The target is a MafI family immunity protein from a viral metagenome.

Target sequence: MKVTNTDLLKNRYKYSIDILEQNIVENHLDEKILLATQKLTPEFCVKYILDLDIEGGGEESYIFDVCYILGFQKHITEKELMDLIST

Starting binder sequence: SNYLTYKLLEEHMEGLSPKTKEVLILVLKDNFGEDFPEDLSVVIKVFARLLADIFENIDSGNPNIDEEEADEITDETIDLLEKLEEEEQQ

Backbone model:
């Protein structure tokens, strides 16, 4: 099933995580649009959204940190995300 | 070119409500200032992110948001995005 960023905006909380996973790379789904429109899992957020790549102490690459994700995905707890990061 | 992108956007925005048009023009000025982008895809991305911000504010229960007005802006902007994406594919 093909899903675009406009489809995400038109259809809040519609798509299963499996469908989102099939489309995120192929259709360049935007991380902020995903966070704002769909119900995500902790696993999906850690795999596709969370930015853990720290190089040289720069701050411009950290927009999608744990606090940012938790601000959109109210059903996810900090512990759930941190437990996945630790494994 | 900047001019062609500007004229195409202006044409599609003519049918918008005054409030939606005002909001989108402000977003364009905030992101591009006086340098209108050459690529329509950049405009599409900016408007799509505006909608994500609107959804965030509605979901957080921001008391300063008129939800009926936000719904109208959202509906009209989504319709505009579909038209702009169609133009981009030509």
């Amino acid at each position: 099933m093909k899903v675009t960023n406009t489809d995400l905006l038109k259809n809040r909380y519609k798509y299963s995580i499996d469908i989102l996973e099939q489309n995120i790379v192929e259709n360049h789904l935007d991380e902020k649009i995903l966070l704002a429109t769909q119900k995500l899992t902790p696993e999906f957020c850690v795999k596709y959204i969370l930015d853990l790549d720290i190089e040289g102490g720069g701050e411009e690459s950290y927009i999608f940190d744990v606090c940012y994700i938790l601000g959109f995905q109210k059903h996810i707890t900090e512990k759930e995300l941190m437990d996945l990061i630790s494994t | 070119s900047n001019y062609l992108t500007y004229k195409l956007l202006e044409e599609h925005m003519e049918g918008l409500s005054p409030k939606t048009k005002e909001v989108l023009i402000l977003v364009l000025k905030d992101n591009f200032g006086e340098d209108f982008p050459e690529d329509l895809s950049v405009v599409i991305k900016v408007f799509a992110r505006l909608l994500a911000d609107i959804f965030e504010n509605i979901d957080s229960g921001n008391p300063n948001i008129d939800e009926e007005e936000a719904d109208e802006i959202t509906d009209e902007t989504i319709d505009l995005l579909e038209k702009l994406e169609e133009e981009e594919q030509q």

All structures and binding effects described here are predicted by computation, not measured.

## Round 1: D59E

Asp59, on helix 3 of the binder, forms a salt bridge with the target's Arg12 and a hydrogen bond to its Tyr13. D59E keeps the negative charge and lengthens the side chain by one methylene group.

The result is a large predicted loss, and the starting design remains the current lead. The variant cannot be placed reliably on the target, so its contacts are unknown. A plausible inference is that the carboxylate must sit at a particular distance from the helix, and glutamate overshoots.

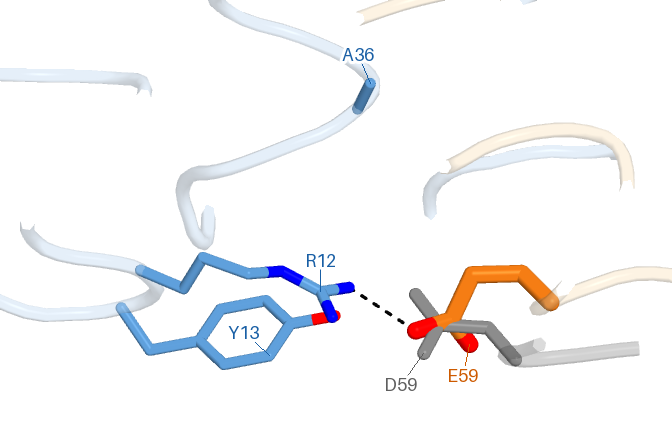
The D59E edit, with the old side chain in gray, the new one in orange, and target residues Arg12, Tyr13 and Ala36 in blue. Only one of the repeated predictions is pictured each time, with dashes for its possible hydrogen bonds; the text counts only contacts that most of the models share.

## Round 2: F55L

The binder's Phe55, also on helix 3, rests against Leu9, Arg12 and Thr37 of the target. F55L replaces its ring with a smaller, branched hydrocarbon.

This variant is a poorer predicted binder and is set aside. The model settles on no dependable arrangement for the complex, but leucine may simply cover less of the patch than a broad, flat ring does.

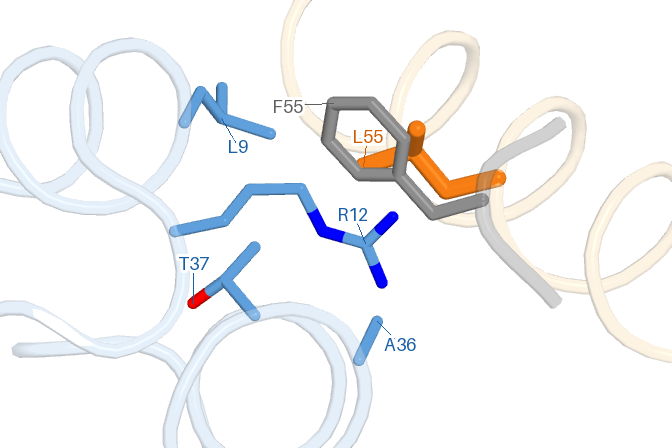
F55L, shown with target residues Leu9, Arg12, Ala36 and Thr37.

## Round 3: A48S

Ala48 on binder helix 3 only grazes the target's Leu9 and Ile33. A48S adds a hydroxyl group to this small side chain.

The modelled interface improves greatly, and the variant becomes the current lead. Ser48 makes the same faint contact with the same neighbours, so its contacts do not explain the gain.

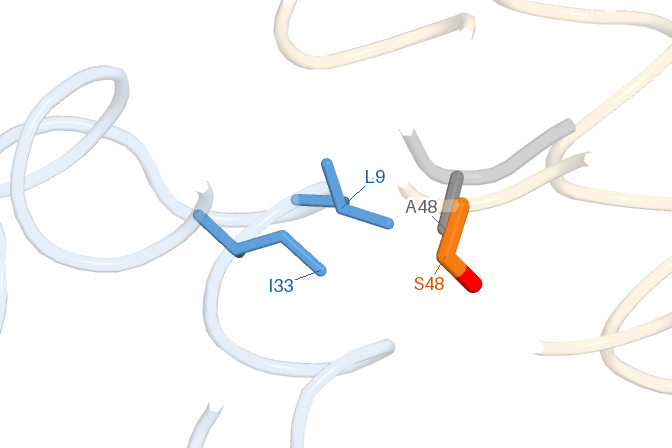
A48S beside the target's Leu9 and Ile33.

## Round 4: E82S

On binder helix 4, Glu82 lies against the target's Lys10 and forms a salt bridge with it. E82S substitutes a short, neutral, polar residue.

The edit is predicted to impair binding severely and is not kept. No trustworthy bound structure emerges. Serine has neither the charge to pair with lysine nor the length to lie along it, which probably accounts for the loss.

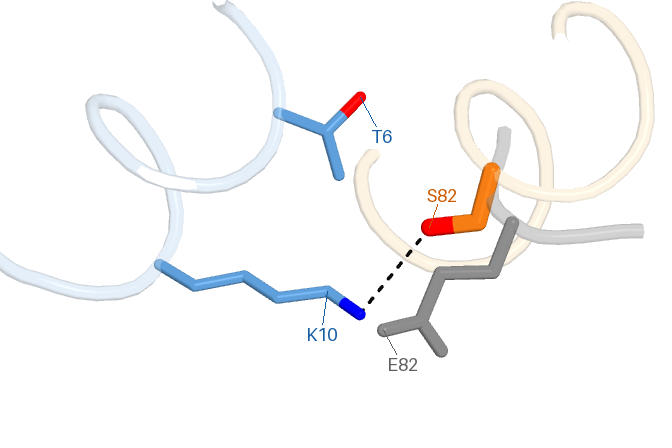
E82S with target residues Thr6 and Lys10.

## Round 5: D53Y

Asp53 on binder helix 3 makes a salt bridge with the target's Lys32. D53Y exchanges the small acid for a large aromatic residue.

A large predicted loss follows, leaving the current lead unchanged. Where the tyrosine would sit is uncertain. Aromatic rings can interact well with lysine, but here a ring seems no substitute for an opposite charge.

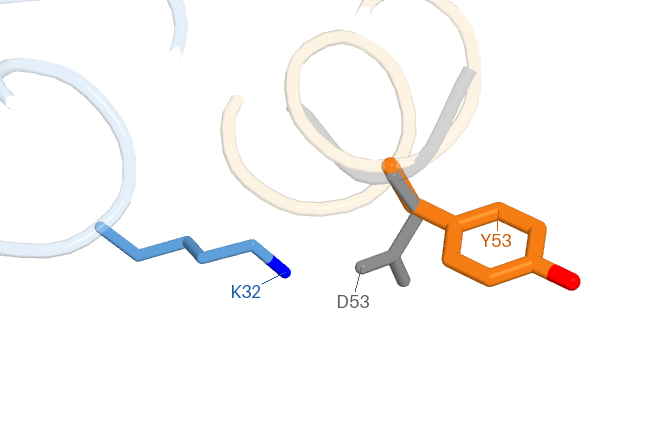
D53Y and the target's Lys32.

## Round 6: D59E with Ser48

D59E is now applied to the current lead, which carries Ser48. The binder's Asp59 still pairs with target Arg12 and hydrogen-bonds to target Tyr13.

Again the variant is a much poorer predicted binder, and aspartate stays. This time the contacts can be read: Glu59 keeps the salt bridge with Arg12 but loses the hydrogen bond to Tyr13. This supports the geometric explanation, since charge attraction generally tolerates displacement better than a directional hydrogen bond does.

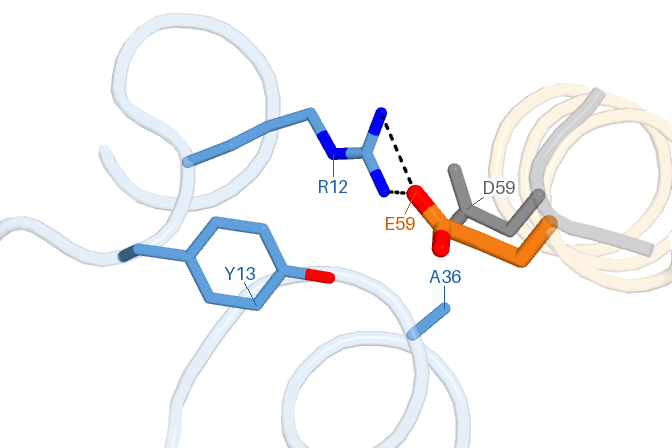
D59E, drawn with Arg12, Tyr13 and Ala36 of the target.

## Round 7: E82I

E82I puts a branched hydrophobic residue in place of the binder's Glu82, the charged partner of target Lys10.

The modelled interface deteriorates sharply, and the edit is dropped. The binder sits differently on the target, with Ile82 against the target's Thr6 and Leu9. Serine and isoleucine differ in size and polarity, yet both remove the charge, which points to the salt bridge as the important feature.

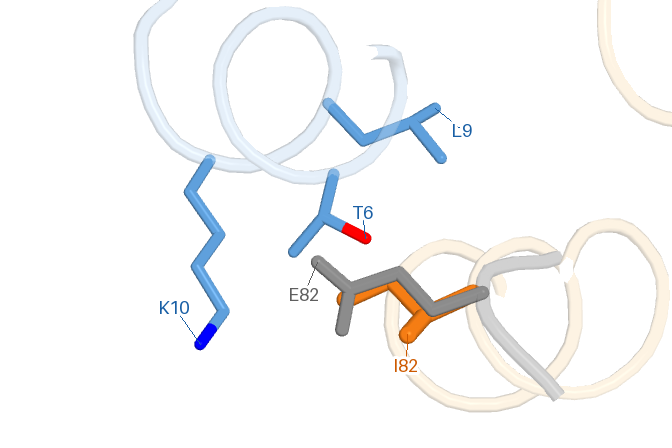
E82I with target residues Thr6, Leu9 and Lys10, the previous binder superimposed on the new binding position.

## Round 8: E85Y

Further along binder helix 4, Glu85 hydrogen-bonds to the target's Thr6. E85Y replaces its carboxylate with a phenol ring.

This edit brings a large predicted loss, so Glu85 is retained. The complex is too uncertain for contacts to be assigned. Tyrosine can also form hydrogen bonds, but its bulky, rigid ring may be unable to bring the hydroxyl to the same spot.

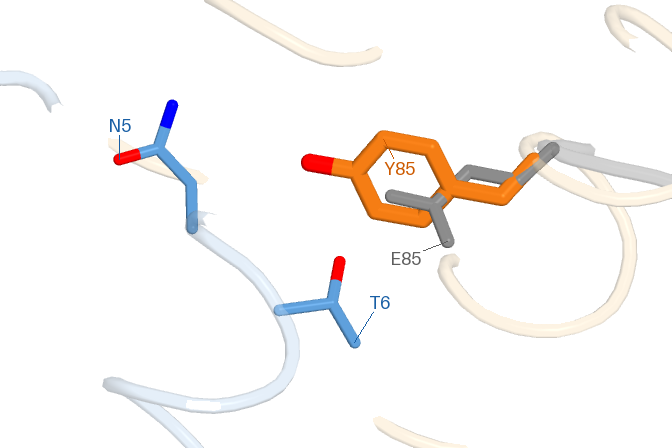
E85Y near target Asn5 and Thr6, with the variant overlaid on the earlier design's position.

## Round 9: A52L

Ala52 on binder helix 3 nestles against the target's Lys32 and Ile33. A52L enlarges this hydrophobic side chain.

The edit is predicted to impair binding heavily and is discarded. Leu52 keeps those neighbours and also reaches target Ala36. Elsewhere, however, the binder's Asp53 and Glu56 lose their salt bridges with target Lys32, and its Phe55 loses touch with target Leu9. The extra bulk probably acts as a wedge, adding local contact at the expense of the surrounding fit.

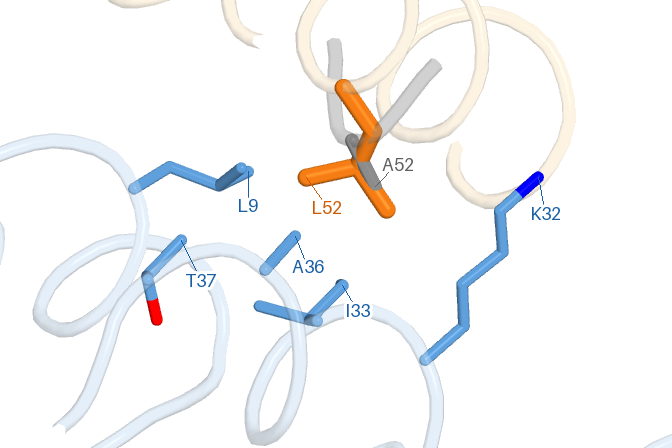
A52L among target residues Leu9, Lys32, Ile33, Ala36 and Thr37.

## Round 10: L51F

Leu51 on binder helix 3 makes a hydrophobic contact with the target's Leu9. L51F keeps the position nonpolar while making it larger and flatter.

The variant is a far poorer predicted binder, and the current lead stands. Its placement on the target is unresolved. One reading is that the site depends on shape as well as hydrophobicity, and a ring cannot settle where leucine does.

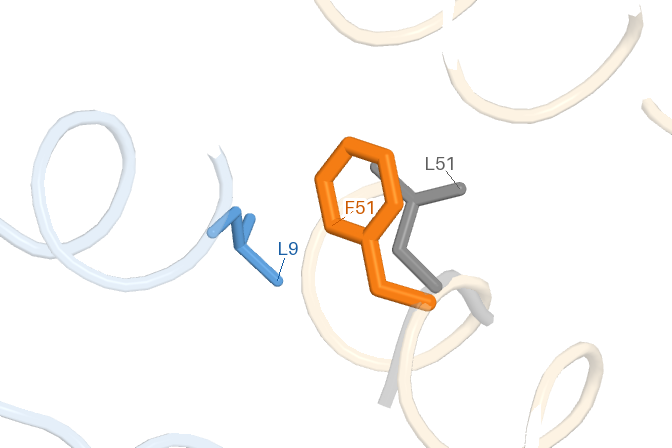
L51F and target Leu9, with the variant superimposed on the earlier design's position.

## Round 11: L81A

Leu81 on binder helix 4 lightly brushes the target's Thr6 and Leu9. L81A trims its side chain to a methyl group.

The predicted loss is large, and leucine stays. No reliable complex is obtained, and such light contacts do not explain so strong an effect. Leu81 may instead support the binder's own packing, holding nearby interface residues in place.

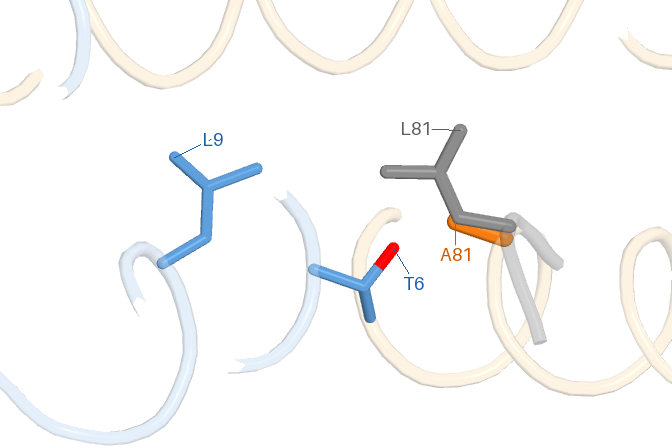
L81A alongside the target's Thr6 and Leu9.

## Round 12: F55N

F55N places a small polar amide where the binder's Phe55 meets target Leu9, Arg12 and Thr37.

This edit is predicted to impair binding greatly and is not carried forward. The new contacts cannot be determined. Asparagine gives up both size and hydrophobic surface, which may be why it costs more than leucine does in round 2, although the two edits start from different designs.

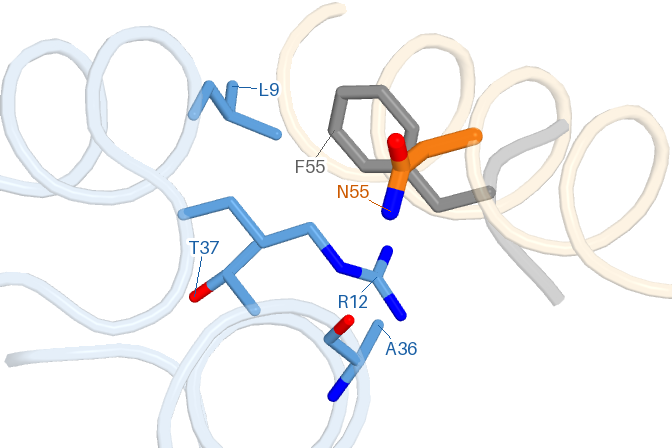
F55N with Leu9, Arg12, Ala36 and Thr37 of the target.

## Round 13: R49Y

Arg49 on binder helix 3 forms a salt bridge with the target's Asp30. R49Y trades the positive charge for an aromatic ring bearing a hydroxyl.

The result is a predicted gain, and R49Y joins A48S in the current lead. Tyr49 hydrogen-bonds to Asp30 and lies against the target's Asp30, Lys32 and Ile33. Meanwhile, binder Ala52 loses contact with Ile33, and binder Glu56 loses its salt bridge with Lys32. Keeping a polar link while adding broad packing appears to outweigh those costs.

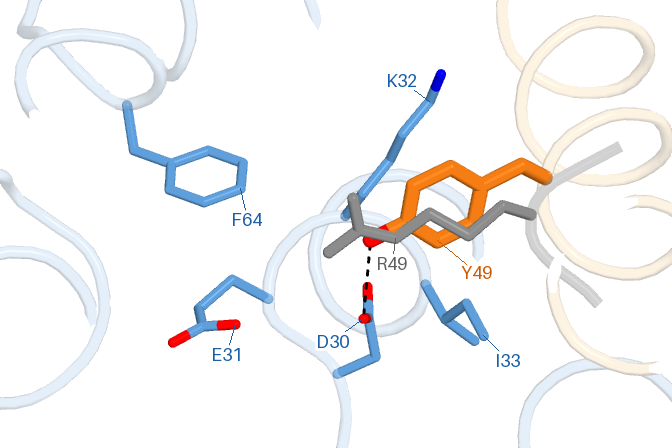
R49Y with target residues Asp30, Glu31, Lys32, Ile33 and Phe64.

## Round 14: I78R

Ile78 on binder helix 4 leans on the target's Lys10. I78R introduces a long, positively charged side chain.

The modelled interface deteriorates, so isoleucine is kept. Arg78 still touches Lys10 and adds a hydrogen bond to the backbone of target Leu9, but binder Phe55 no longer contacts Leu9. That lost packing, perhaps together with repulsion between arginine and lysine, may cost more than the hydrogen bond provides.

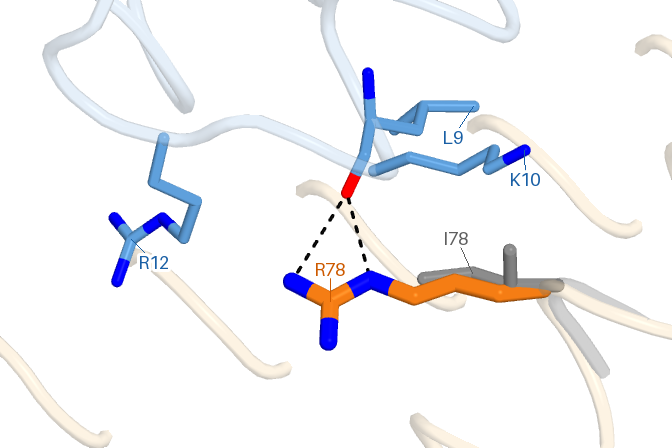
I78R beside target residues Leu9, Lys10 and Arg12.

## Round 15: F55I

In the current lead, binder Phe55 still spans the target's Leu9, Arg12 and Thr37. F55I substitutes a hydrophobic residue that branches close to the backbone.

A much poorer predicted binder results, and the edit is dropped. Ile55 contacts only Arg12. Its compact shape apparently cannot reach across to Leu9 and Thr37, again suggesting that hydrophobicity alone is insufficient here.

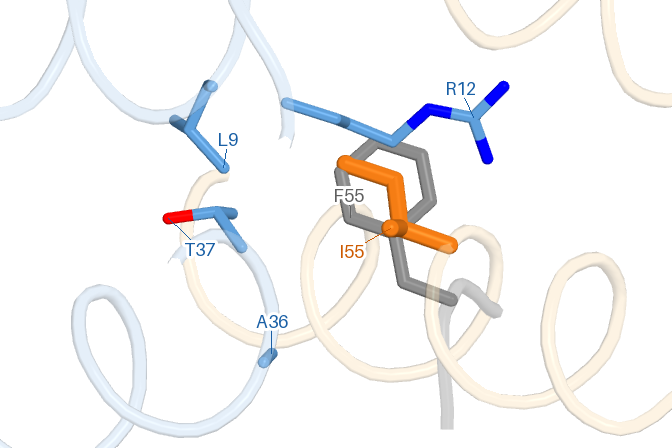
F55I, shown with the target's Leu9, Arg12, Ala36 and Thr37.

## Round 16: F55Y

F55Y preserves the binder ring that meets target Leu9, Arg12 and Thr37, and adds a hydroxyl at its tip.

The outcome is a predicted loss, and Phe55 remains. The binder shifts, leaving Tyr55 against Arg12 alone. Binder Leu51 gains a backbone hydrogen bond to Arg12, and binder Ile78 meets target Thr6. However, the binder's Ala52 and Glu56 part from target Lys32 and Phe72 respectively, and its Asp59 loses the salt bridge with Arg12. The hydroxyl probably fits poorly in the original site. Together, the edits at position 55 suggest a need for both the shape and the nonpolar character of phenylalanine.

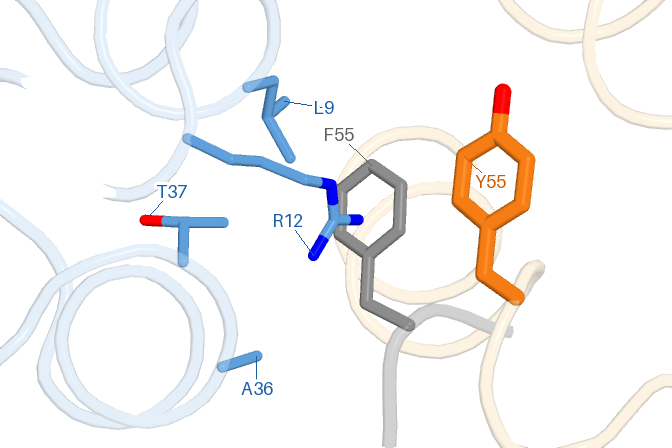
F55Y among target residues Leu9, Arg12, Ala36 and Thr37.

## Round 17: S48Q/E56Y

S48Q/E56Y changes two positions on binder helix 3. Ser48, in marginal contact with target Leu9 and Ile33, becomes a longer amide, while Glu56, which rests on target Phe72, becomes aromatic.

The pair is predicted to improve binding, and both edits enter the current lead. Gln48 hydrogen-bonds to target Thr6 and packs against Leu9 and Ile33, while Tyr56 covers target Gly71 as well as Phe72. Binder Lys45 also gains a salt bridge with target Asp30. Glutamine's reach and tyrosine's broad face could each help, but neither edit is tested alone, so the gain cannot be assigned to either.

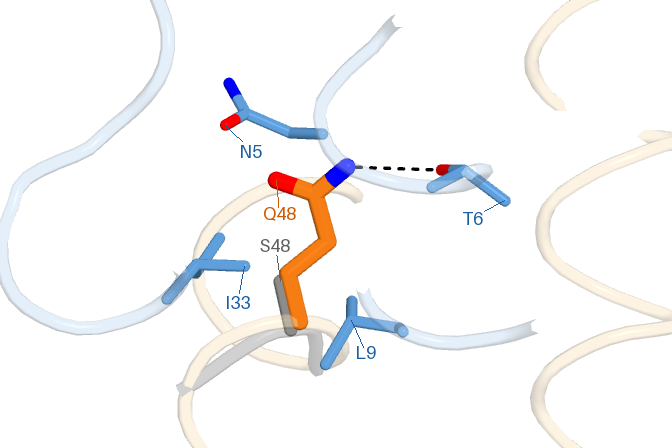
S48Q with target residues Asn5, Thr6, Leu9 and Ile33.

## What the predictions favor

The best design overall comes from round 17. It differs from the start by A48Q/R49Y/E56Y and is a far better predicted binder, with a confidently modelled interface.

Final binder sequence: SNYLTYKLLEEHMEGLSPKTKEVLILVLKDNFGEDFPEDLSVVIKVFQYLLADIFYNIDSGNPNIDEEEADEITDETIDLLEKLEEEEQQ

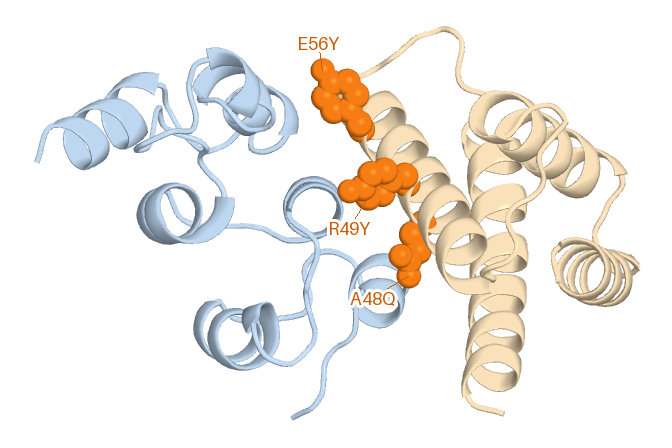
The whole final complex, with the target in pale blue, the binder in pale orange, and side chains that differ from the start as orange spheres.

Binder helix 3 carries most of the interface, and at its centre the predictions favor closely fitted nonpolar side chains. Phe55 spans the target's Leu9, Arg12 and Thr37, Leu51 meets target Leu9, and a small Ala52 sits against target Lys32.

Around this centre, they favor acidic binder residues facing the target's basic and polar groups: Asp53 for Lys32, and the short Asp59 for Arg12 and Tyr13. Helix 4 extends the pattern with Glu82 for target Lys10 and Glu85 for target Thr6, alongside hydrophobic Ile78 and Leu81.

The final design also favors side chains that combine packing with a polar tip. Binder Tyr49 brings a predicted gain as a single edit, engaging target Asp30, Lys32 and Ile33. Binder Gln48 and Tyr56 are supported as a pair, and with them Lys45 supplies a positive partner for target Asp30.

The predictions argue against neutralizing binder positions 53, 82 or 85, lengthening Asp59, adding bulk at 51 or 52, trimming Leu81, or placing arginine at 78. At position 55, they prefer phenylalanine to every alternative tried, whether smaller, branched or more polar.